An arginine on one helix of the target, a four helix bundle protein from a Myxococcales bacterium, has three of the starting binder's side chains gathered against it. The binder is a nanobody of 114 residues, numbered sequentially along its chain rather than by an antibody scheme. All structures and binding effects here are computed rather than measured, and they may be mistaken.

Target: MKFYAEELSIQFIETLVPLMPKIKQRDKSLEDQLRRASCSIGLNCAEAAGSDPGNRRARLFTAAGSARESQHALRQAIAWRHISAGEAEAALRLVGRIVAILWRMTR

Starting nanobody: QVQLVETGGGLVQPGGSLRLSCTASGFTFSLFGMTWYRQAPGKQRELVAVIRINGSKRNYTDSVRGRFTISRDNTKNMVYLQMNSLKPEDTAVYYCNVLAYDSWGQGTQVTVSS

The two are predicted to dock like this:
């Protein structure tokens, strides 16, 4: 379980790379929000690993919030038709997995 | 459904080499990173190596760095683990996995002993 959320966050970003220009072309604000939220997931997981128990929990909650924010931003991009659901399949699978893992770690 | 089939394990002397193979099906292989894990008796499953979708980005756990090489062939839906300079501590069942899915195969046994 250790490092799974961190590694998955990188794989998630890799699935976003072909999508982000398509989103930015039509909605610069949504692209910026997705970019910031997706980066925040792994950074907060890494910070949690080096923290005392209280700080660790706070960082994991932030990572979980960022994962949910990323998931929602992707759903908005699909709803606005900046990208198709098919194009986003891998990204949605990965962020869904990250959300589930972080929920377990913070319950 | 996702299926992962590992082959190539066996018995080898310390310092020897093995090449593990994993055939993957039931998902779009080229869209996901792939991993190798291992589990020694009585221990938790541990990550060994990761290869990302572009094939050139690879990470390893410290105990195998410089000795093991992960690679993939997206045209054959296969991932490989070349294991060199094997040590008794590498004895384990080795599994390939795609982290996005919670599916495991039977694994392949690697035994390193004199």

That arginine is R93. With A90, L94 and R97, it forms a target patch met by the binder's CDR1 and CDR3 loops. On another helix, the target's E7, I10 and E14 face CDR2. Every change below is made to the binder.

## Variant 1: D102F

Is binding to the target preserved in the D102F variant?

Prediction: No, it is reduced. The binder's D102, in CDR3, only grazes target R97, and with phenylalanine there the complex cannot be modelled reliably. Even a loosely placed negative charge may suit this arginine better than a bulky ring does.

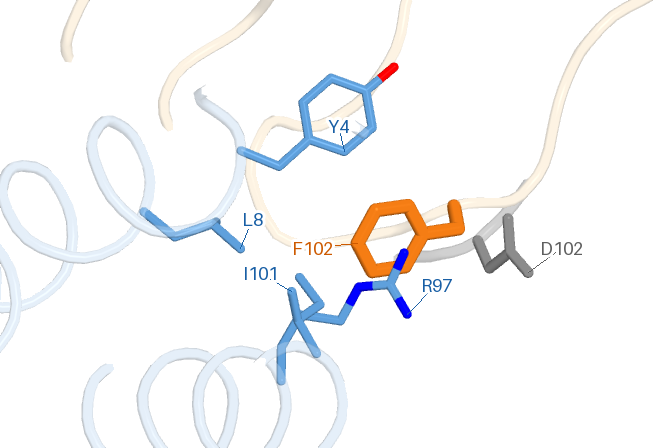
D102F, with the old side chain in gray, the new one in orange, and target Y4, L8, R97 and I101 in blue. The close-ups each come from a single predicted structure, whose polar contacts are dashed; only those that persist from model to model count as bonds in the text.

## Variant 2: A100S

Is complex formation with the target favoured or disfavoured by A100S?

Prediction: Disfavoured. A100 of CDR3 nestles against target R93 and L94, whereas the serine variant finds no convincing placement. Serine adds little bulk, so the likely cost is burying a polar hydroxyl beside a leucine.

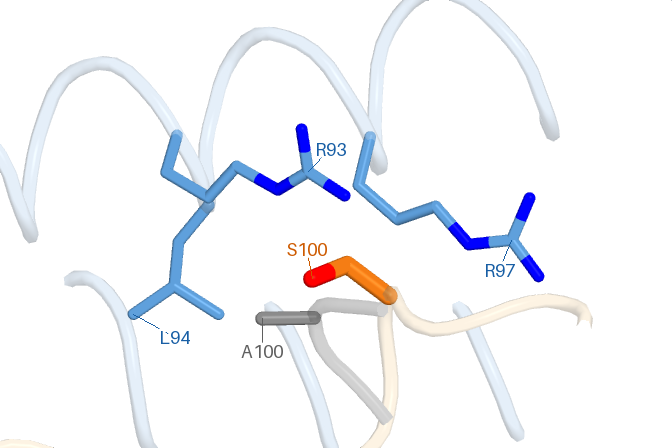
A100S beside target R93, L94 and R97.

## Variant 3: I53N

What is the impact of I53N on the binding strength of this binder?

Prediction: Binding strength decreases. In CDR2, I53 rests against target E14. Asparagine is polar and may cover the glutamate's carbon stem less well, although the variant's structure is too uncertain to show this.

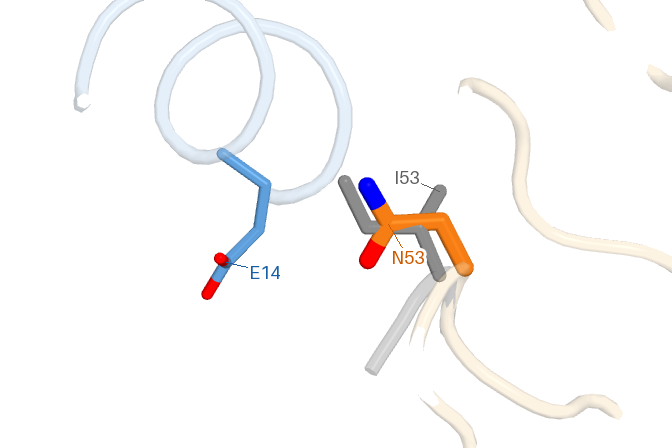
I53N beside target E14.

## Variant 4: G33R/Y101R

Is this binder improved by G33R/Y101R?

Prediction: It appears not; binding worsens. G33 of CDR1 brushes target Q11, and Y101 of CDR3 lies against target R93. With both arginines, no dependable arrangement emerges. One may crowd the space by Q11 and the other may repel R93, but their effects cannot be separated.

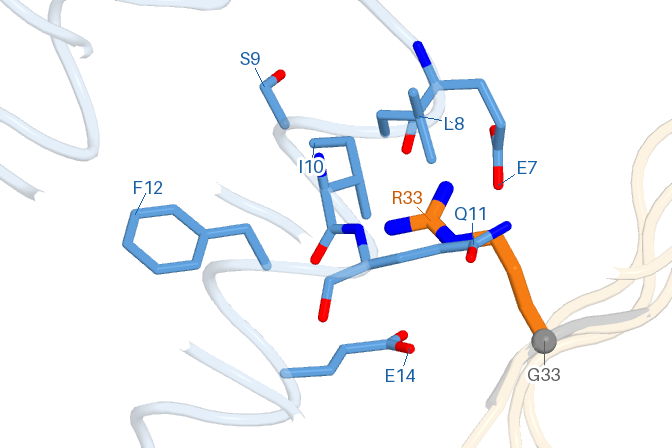
G33R among target residues including E7, I10, Q11 and E14.

## Variant 5: R52I/N59Y

Which better describes R52I/N59Y: a stronger binder than the best design so far, or a weaker one?

Prediction: A weaker one. Both positions lie in CDR2. R52 forms salt bridges with target E7 and E14 and leans on I10, while N59 has no lasting contact. The variant cannot be placed with confidence. Losing a positive charge between two glutamates is a plausible cause, though the tyrosine may contribute.

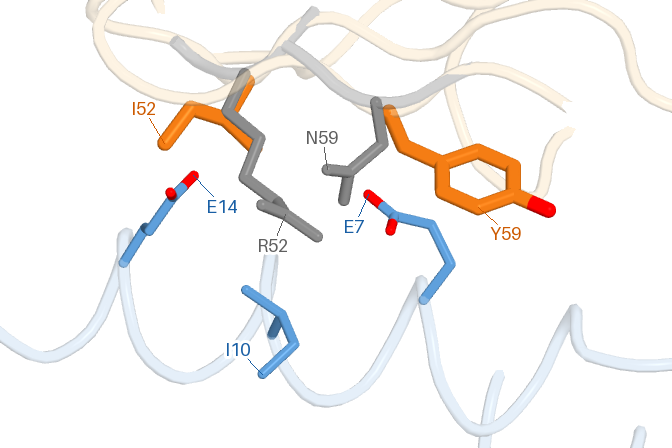
R52I/N59Y with target E7, I10 and E14.

## Variant 6: I53M/K57V

Is I53M/K57V predicted to strengthen or weaken binding to the target?

Prediction: It strengthens binding, and both changes are carried forward. In CDR2, methionine gives up the contact that I53 makes with target E14, and position 57 has no steady partner before or after. The gain appears next door, where binder R58 now forms salt bridges with target E7 and E14 and touches I10. Meanwhile binder R52 lets go of E7 and I10, and binder V50 leaves E7. The pair may help by rearranging the loop, but neither change can be credited alone.

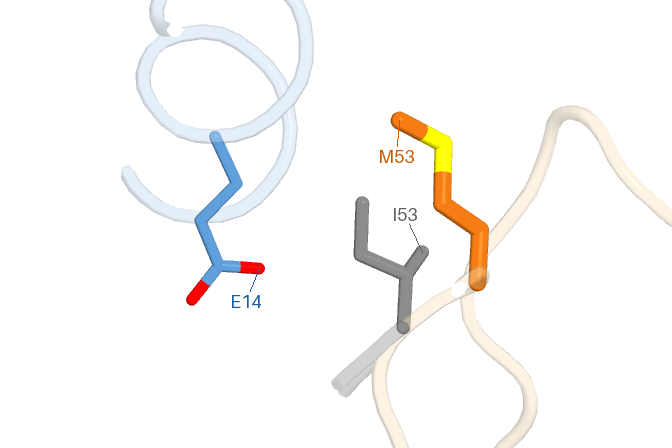
I53M beside target E14.

## Variant 7: R58W

Does the R58W variant preserve binding to the target?

Prediction: No, it is greatly reduced. Tryptophan cannot replace the salt bridges from binder R58 to target E7 and E14, and the variant has no well-defined position on the target. This acidic patch seems to prefer a flexible, positive side chain to a large neutral ring.

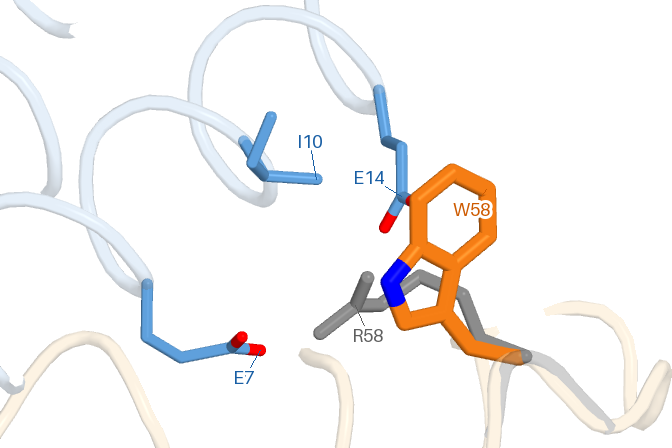
R58W with target E7, I10 and E14.

## Variant 8: Y101N

Does Y101N favour or disfavour formation of the complex?

Prediction: It strongly disfavours it. The binder's Y101 offers target R93 a broad aromatic surface, a common partner for arginine. Asparagine is probably too small to do the same, and the modelled complex becomes unreliable.

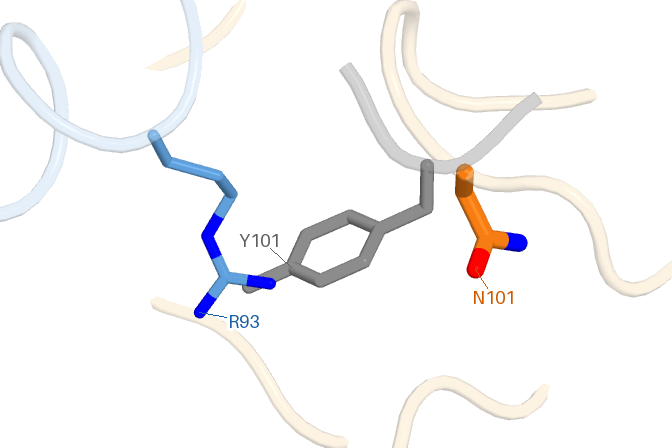
Y101N beside target R93.

## Variant 9: F32T/A100N

How does F32T/A100N affect binding strength?

Prediction: Binding strength falls sharply. In the best design so far, F32 of CDR1 covers target A90 and R93, while binder A100 touches L94 and makes a backbone hydrogen bond with R93. No trustworthy contacts can be read from the variant. Threonine may leave a gap, and asparagine may push a polar group into a snug spot; either could account for the loss.

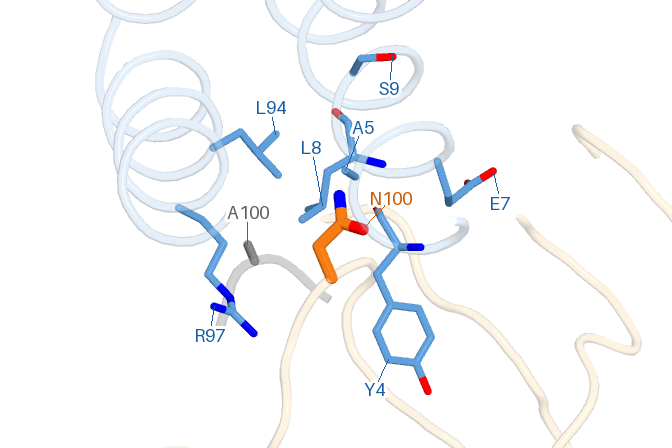
A100N among target residues including Y4, L8, L94 and R97.

## Variant 10: T28L/R52E

Does T28L/R52E improve this binder?

Prediction: It appears not; binding is much worse. T28 of CDR1 only skims target E89, whereas binder R52 holds a salt bridge with target E14. The variant's placement is unresolved. Reversing a charge beside E14 would be expected to cause repulsion, although a cost from the leucine cannot be excluded.

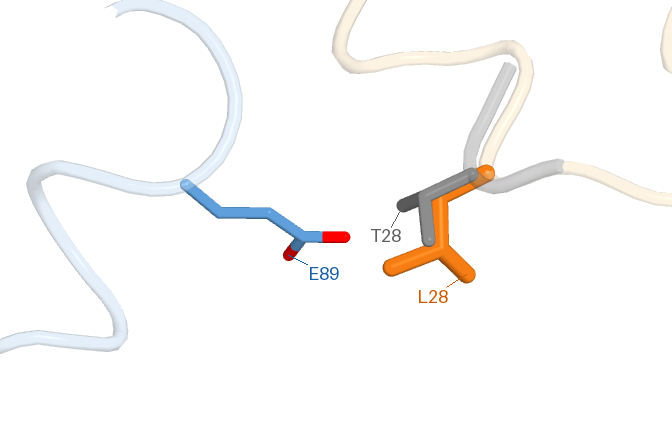
T28L beside target E89.

## Variant 11: F32D/L99Y

Is F32D/L99Y a stronger or a weaker binder than the best design so far?

Prediction: A far weaker one. Binder F32 sits against target A90 and R93, and L99 of CDR3 fits among target Y4, E7 and L8. The variant yields no credible complex. Aspartate could in principle pair with R93, but it removes the ring's nonpolar surface, and tyrosine may be too large for the leucine's place.

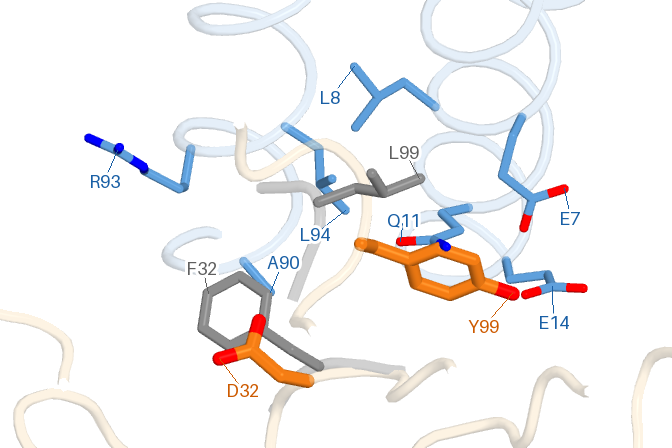
F32D/L99Y with target residues including E7, L8, A90 and R93.

## Variant 12: V57K/R58K

Is V57K/R58K expected to strengthen or weaken binding?

Prediction: It weakens binding. Binder position 57 returns to lysine and still has no steady contact. K58 keeps the arginine's charge but loses its salt bridges to target E7 and E14 and its contact with I10. The nanobody shifts, and its R52 also loses the bridge to E14.

In exchange, binder L31 meets target A90, binder V50 meets E7, and binder G33 makes a backbone hydrogen bond with Q11. These gains apparently fall short, which suggests that charge alone is not enough at position 58.

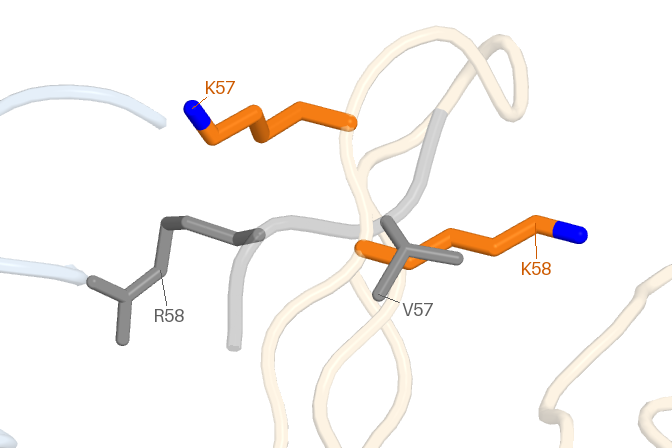
V57K/R58K, with no target residue near enough to be drawn.

## Variant 13: N54S

Is binding to the target preserved with N54S?

Prediction: Preserved and greatly improved, so S54 is carried forward with M53 and V57. N54 of CDR2 has no stable partner, but serine hydrogen bonds to target E14 through both side chain and backbone. Its short hydroxyl-bearing side chain is well suited to holding a carboxylate close to a loop.

The nanobody shifts, losing the salt bridges from its R52 to target E14 and from its R58 to E7, along with the contact of R58 with I10. Binder L31, G33 and V50 gain the same contacts as in V57K/R58K. Since that variant fares worse, the new bonds to E14 are the likelier source of the improvement.

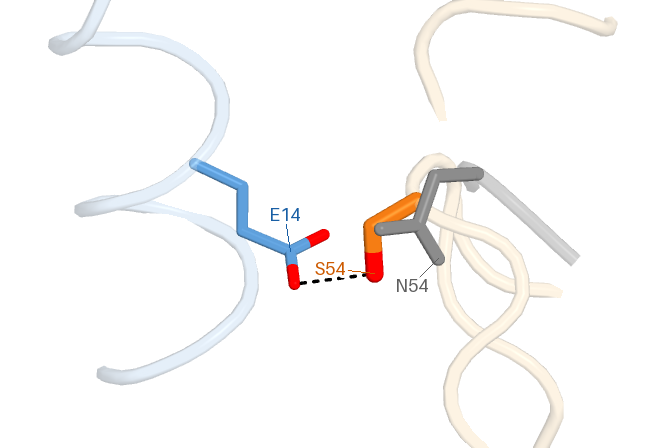
N54S beside target E14.

## Variant 14: F32S/D102V

Is complex formation favoured or disfavoured by F32S/D102V?

Prediction: Heavily disfavoured. In the best design so far, binder F32 spans target A90, R93 and L94, and binder D102 forms a salt bridge with R97. The changes remove both the ring and the charge, leaving the binding geometry in doubt. Each loss could matter.

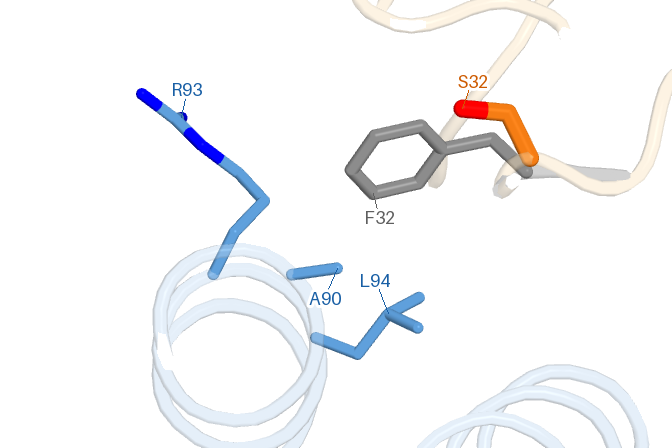
F32S with target A90, R93 and L94.

## Variant 15: F32Y

What does F32Y do to binding strength?

Prediction: Binding strength decreases greatly. The binder's Y32 still reaches target A90 and R93 but no longer L94. Binder Y101 gains a hydrogen bond to R93, yet binder G33 and S54 lose their backbone hydrogen bonds with target Q11 and E14, and binder M53 comes off T15. The extra hydroxyl seems to fit this largely nonpolar spot poorly, disturbing contacts as far away as the other helix.

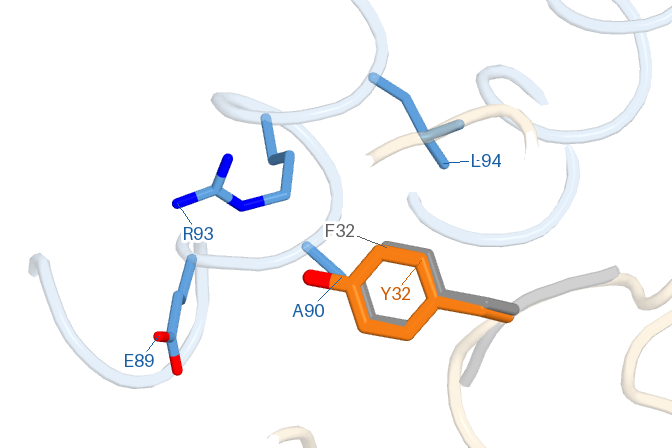
F32Y with target E89, A90, R93 and L94.

## Variant 16: Y101D

Is the binder any better with Y101D?

Prediction: It appears not; binding worsens greatly. An aspartate near target R93 might promise a salt bridge, but the variant settles into no clear position. As with asparagine, the result suggests that the binder's Y101 is valuable for the surface it lays against the arginine.

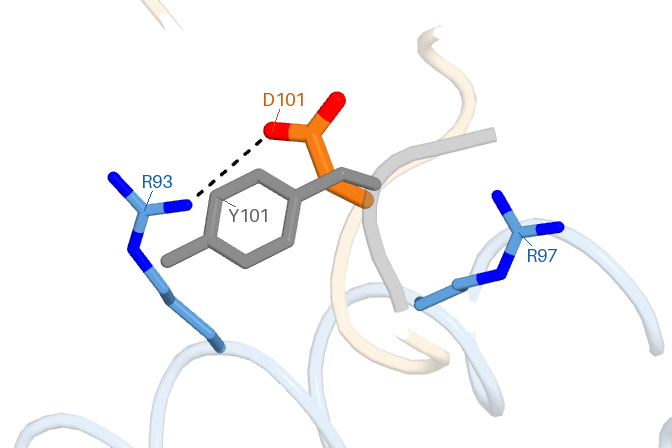
Y101D with target R93 and R97.

## Variant 17: V50K/Y101W

Compared with the best design so far, is V50K/Y101W a stronger binder or a weaker one?

Prediction: A much weaker one. V50 of CDR2 touches target E7, and binder Y101 touches R93. Lysine offers a complementary charge and tryptophan keeps an aromatic ring, yet no reliable complex results. Both are larger than what they replace, but the contacts do not reveal which is responsible.

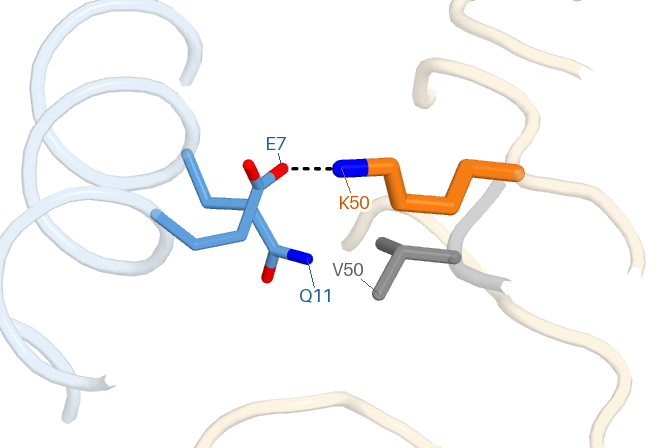
V50K with target E7 and Q11.

## Variant 18: Y101E

Is Y101E predicted to strengthen or weaken binding to the target?

Prediction: It weakens binding severely. Glutamate reaches further than aspartate, but it also lacks the ring that binder Y101 sets against target R93, and its own contacts cannot be established. Opposite charge again seems a poor substitute for that packing.

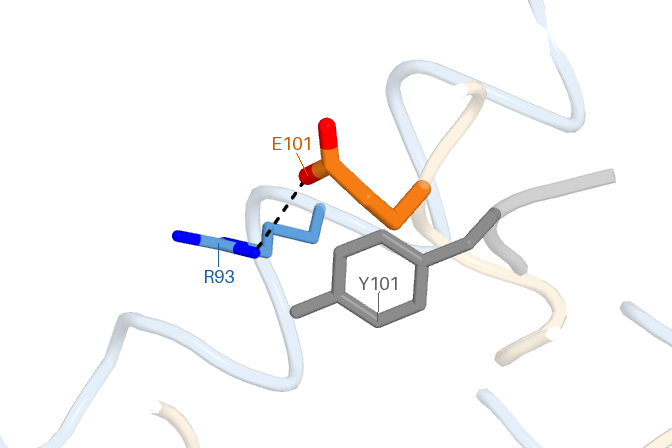
Y101E beside target R93.

## What this target wants

The best design overall is I53M/K57V/N54S, predicted to bind far better than the starting nanobody.

Final sequence: QVQLVETGGGLVQPGGSLRLSCTASGFTFSLFGMTWYRQAPGKQRELVAVIRMSGSVRNYTDSVRGRFTISRDNTKNMVYLQMNSLKPEDTAVYYCNVLAYDSWGQGTQVTVSS

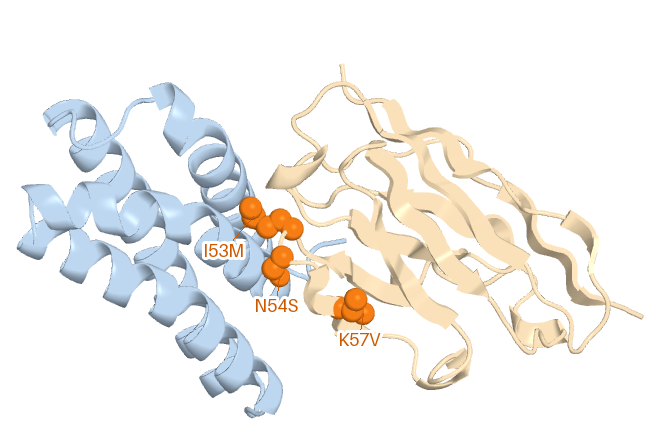
The final complex, with the target in pale blue, the binder in pale orange, and the side chains changed by I53M/K57V/N54S as orange spheres.

Along the target's acidic helix, the predictions favour hydrogen bond donors and well-placed arginine. In the final design, the binder's small S54 bonds to target E14, while binder R52 pairs with E7 and lies along I10, Q11 and E14. Binder M53 covers target E14 and T15, binder V50 and framework Y60 meet E7, and binder G33 bonds to Q11 through the backbone. Arginine is also preferred at binder position 58, though that is tested only before S54 arrives.

Around target R93, the predictions favour close packing: on the binder, phenylalanine at 32, a small alanine at 100 and tyrosine at 101, with an acidic D102 for target R97. Binder L99 links the two helices by touching target Y4 and L8 and making a backbone hydrogen bond with R97. The binder's framework residues Y37, R45 and W104 gather on target M1.

The predictions argue against adding a hydroxyl at binder position 32 or 100, putting asparagine at 53, or trading the ring at 101 for a smaller polar or acidic side chain. Removing the positive charge at 52 also looks unfavourable, although that evidence comes only from paired changes.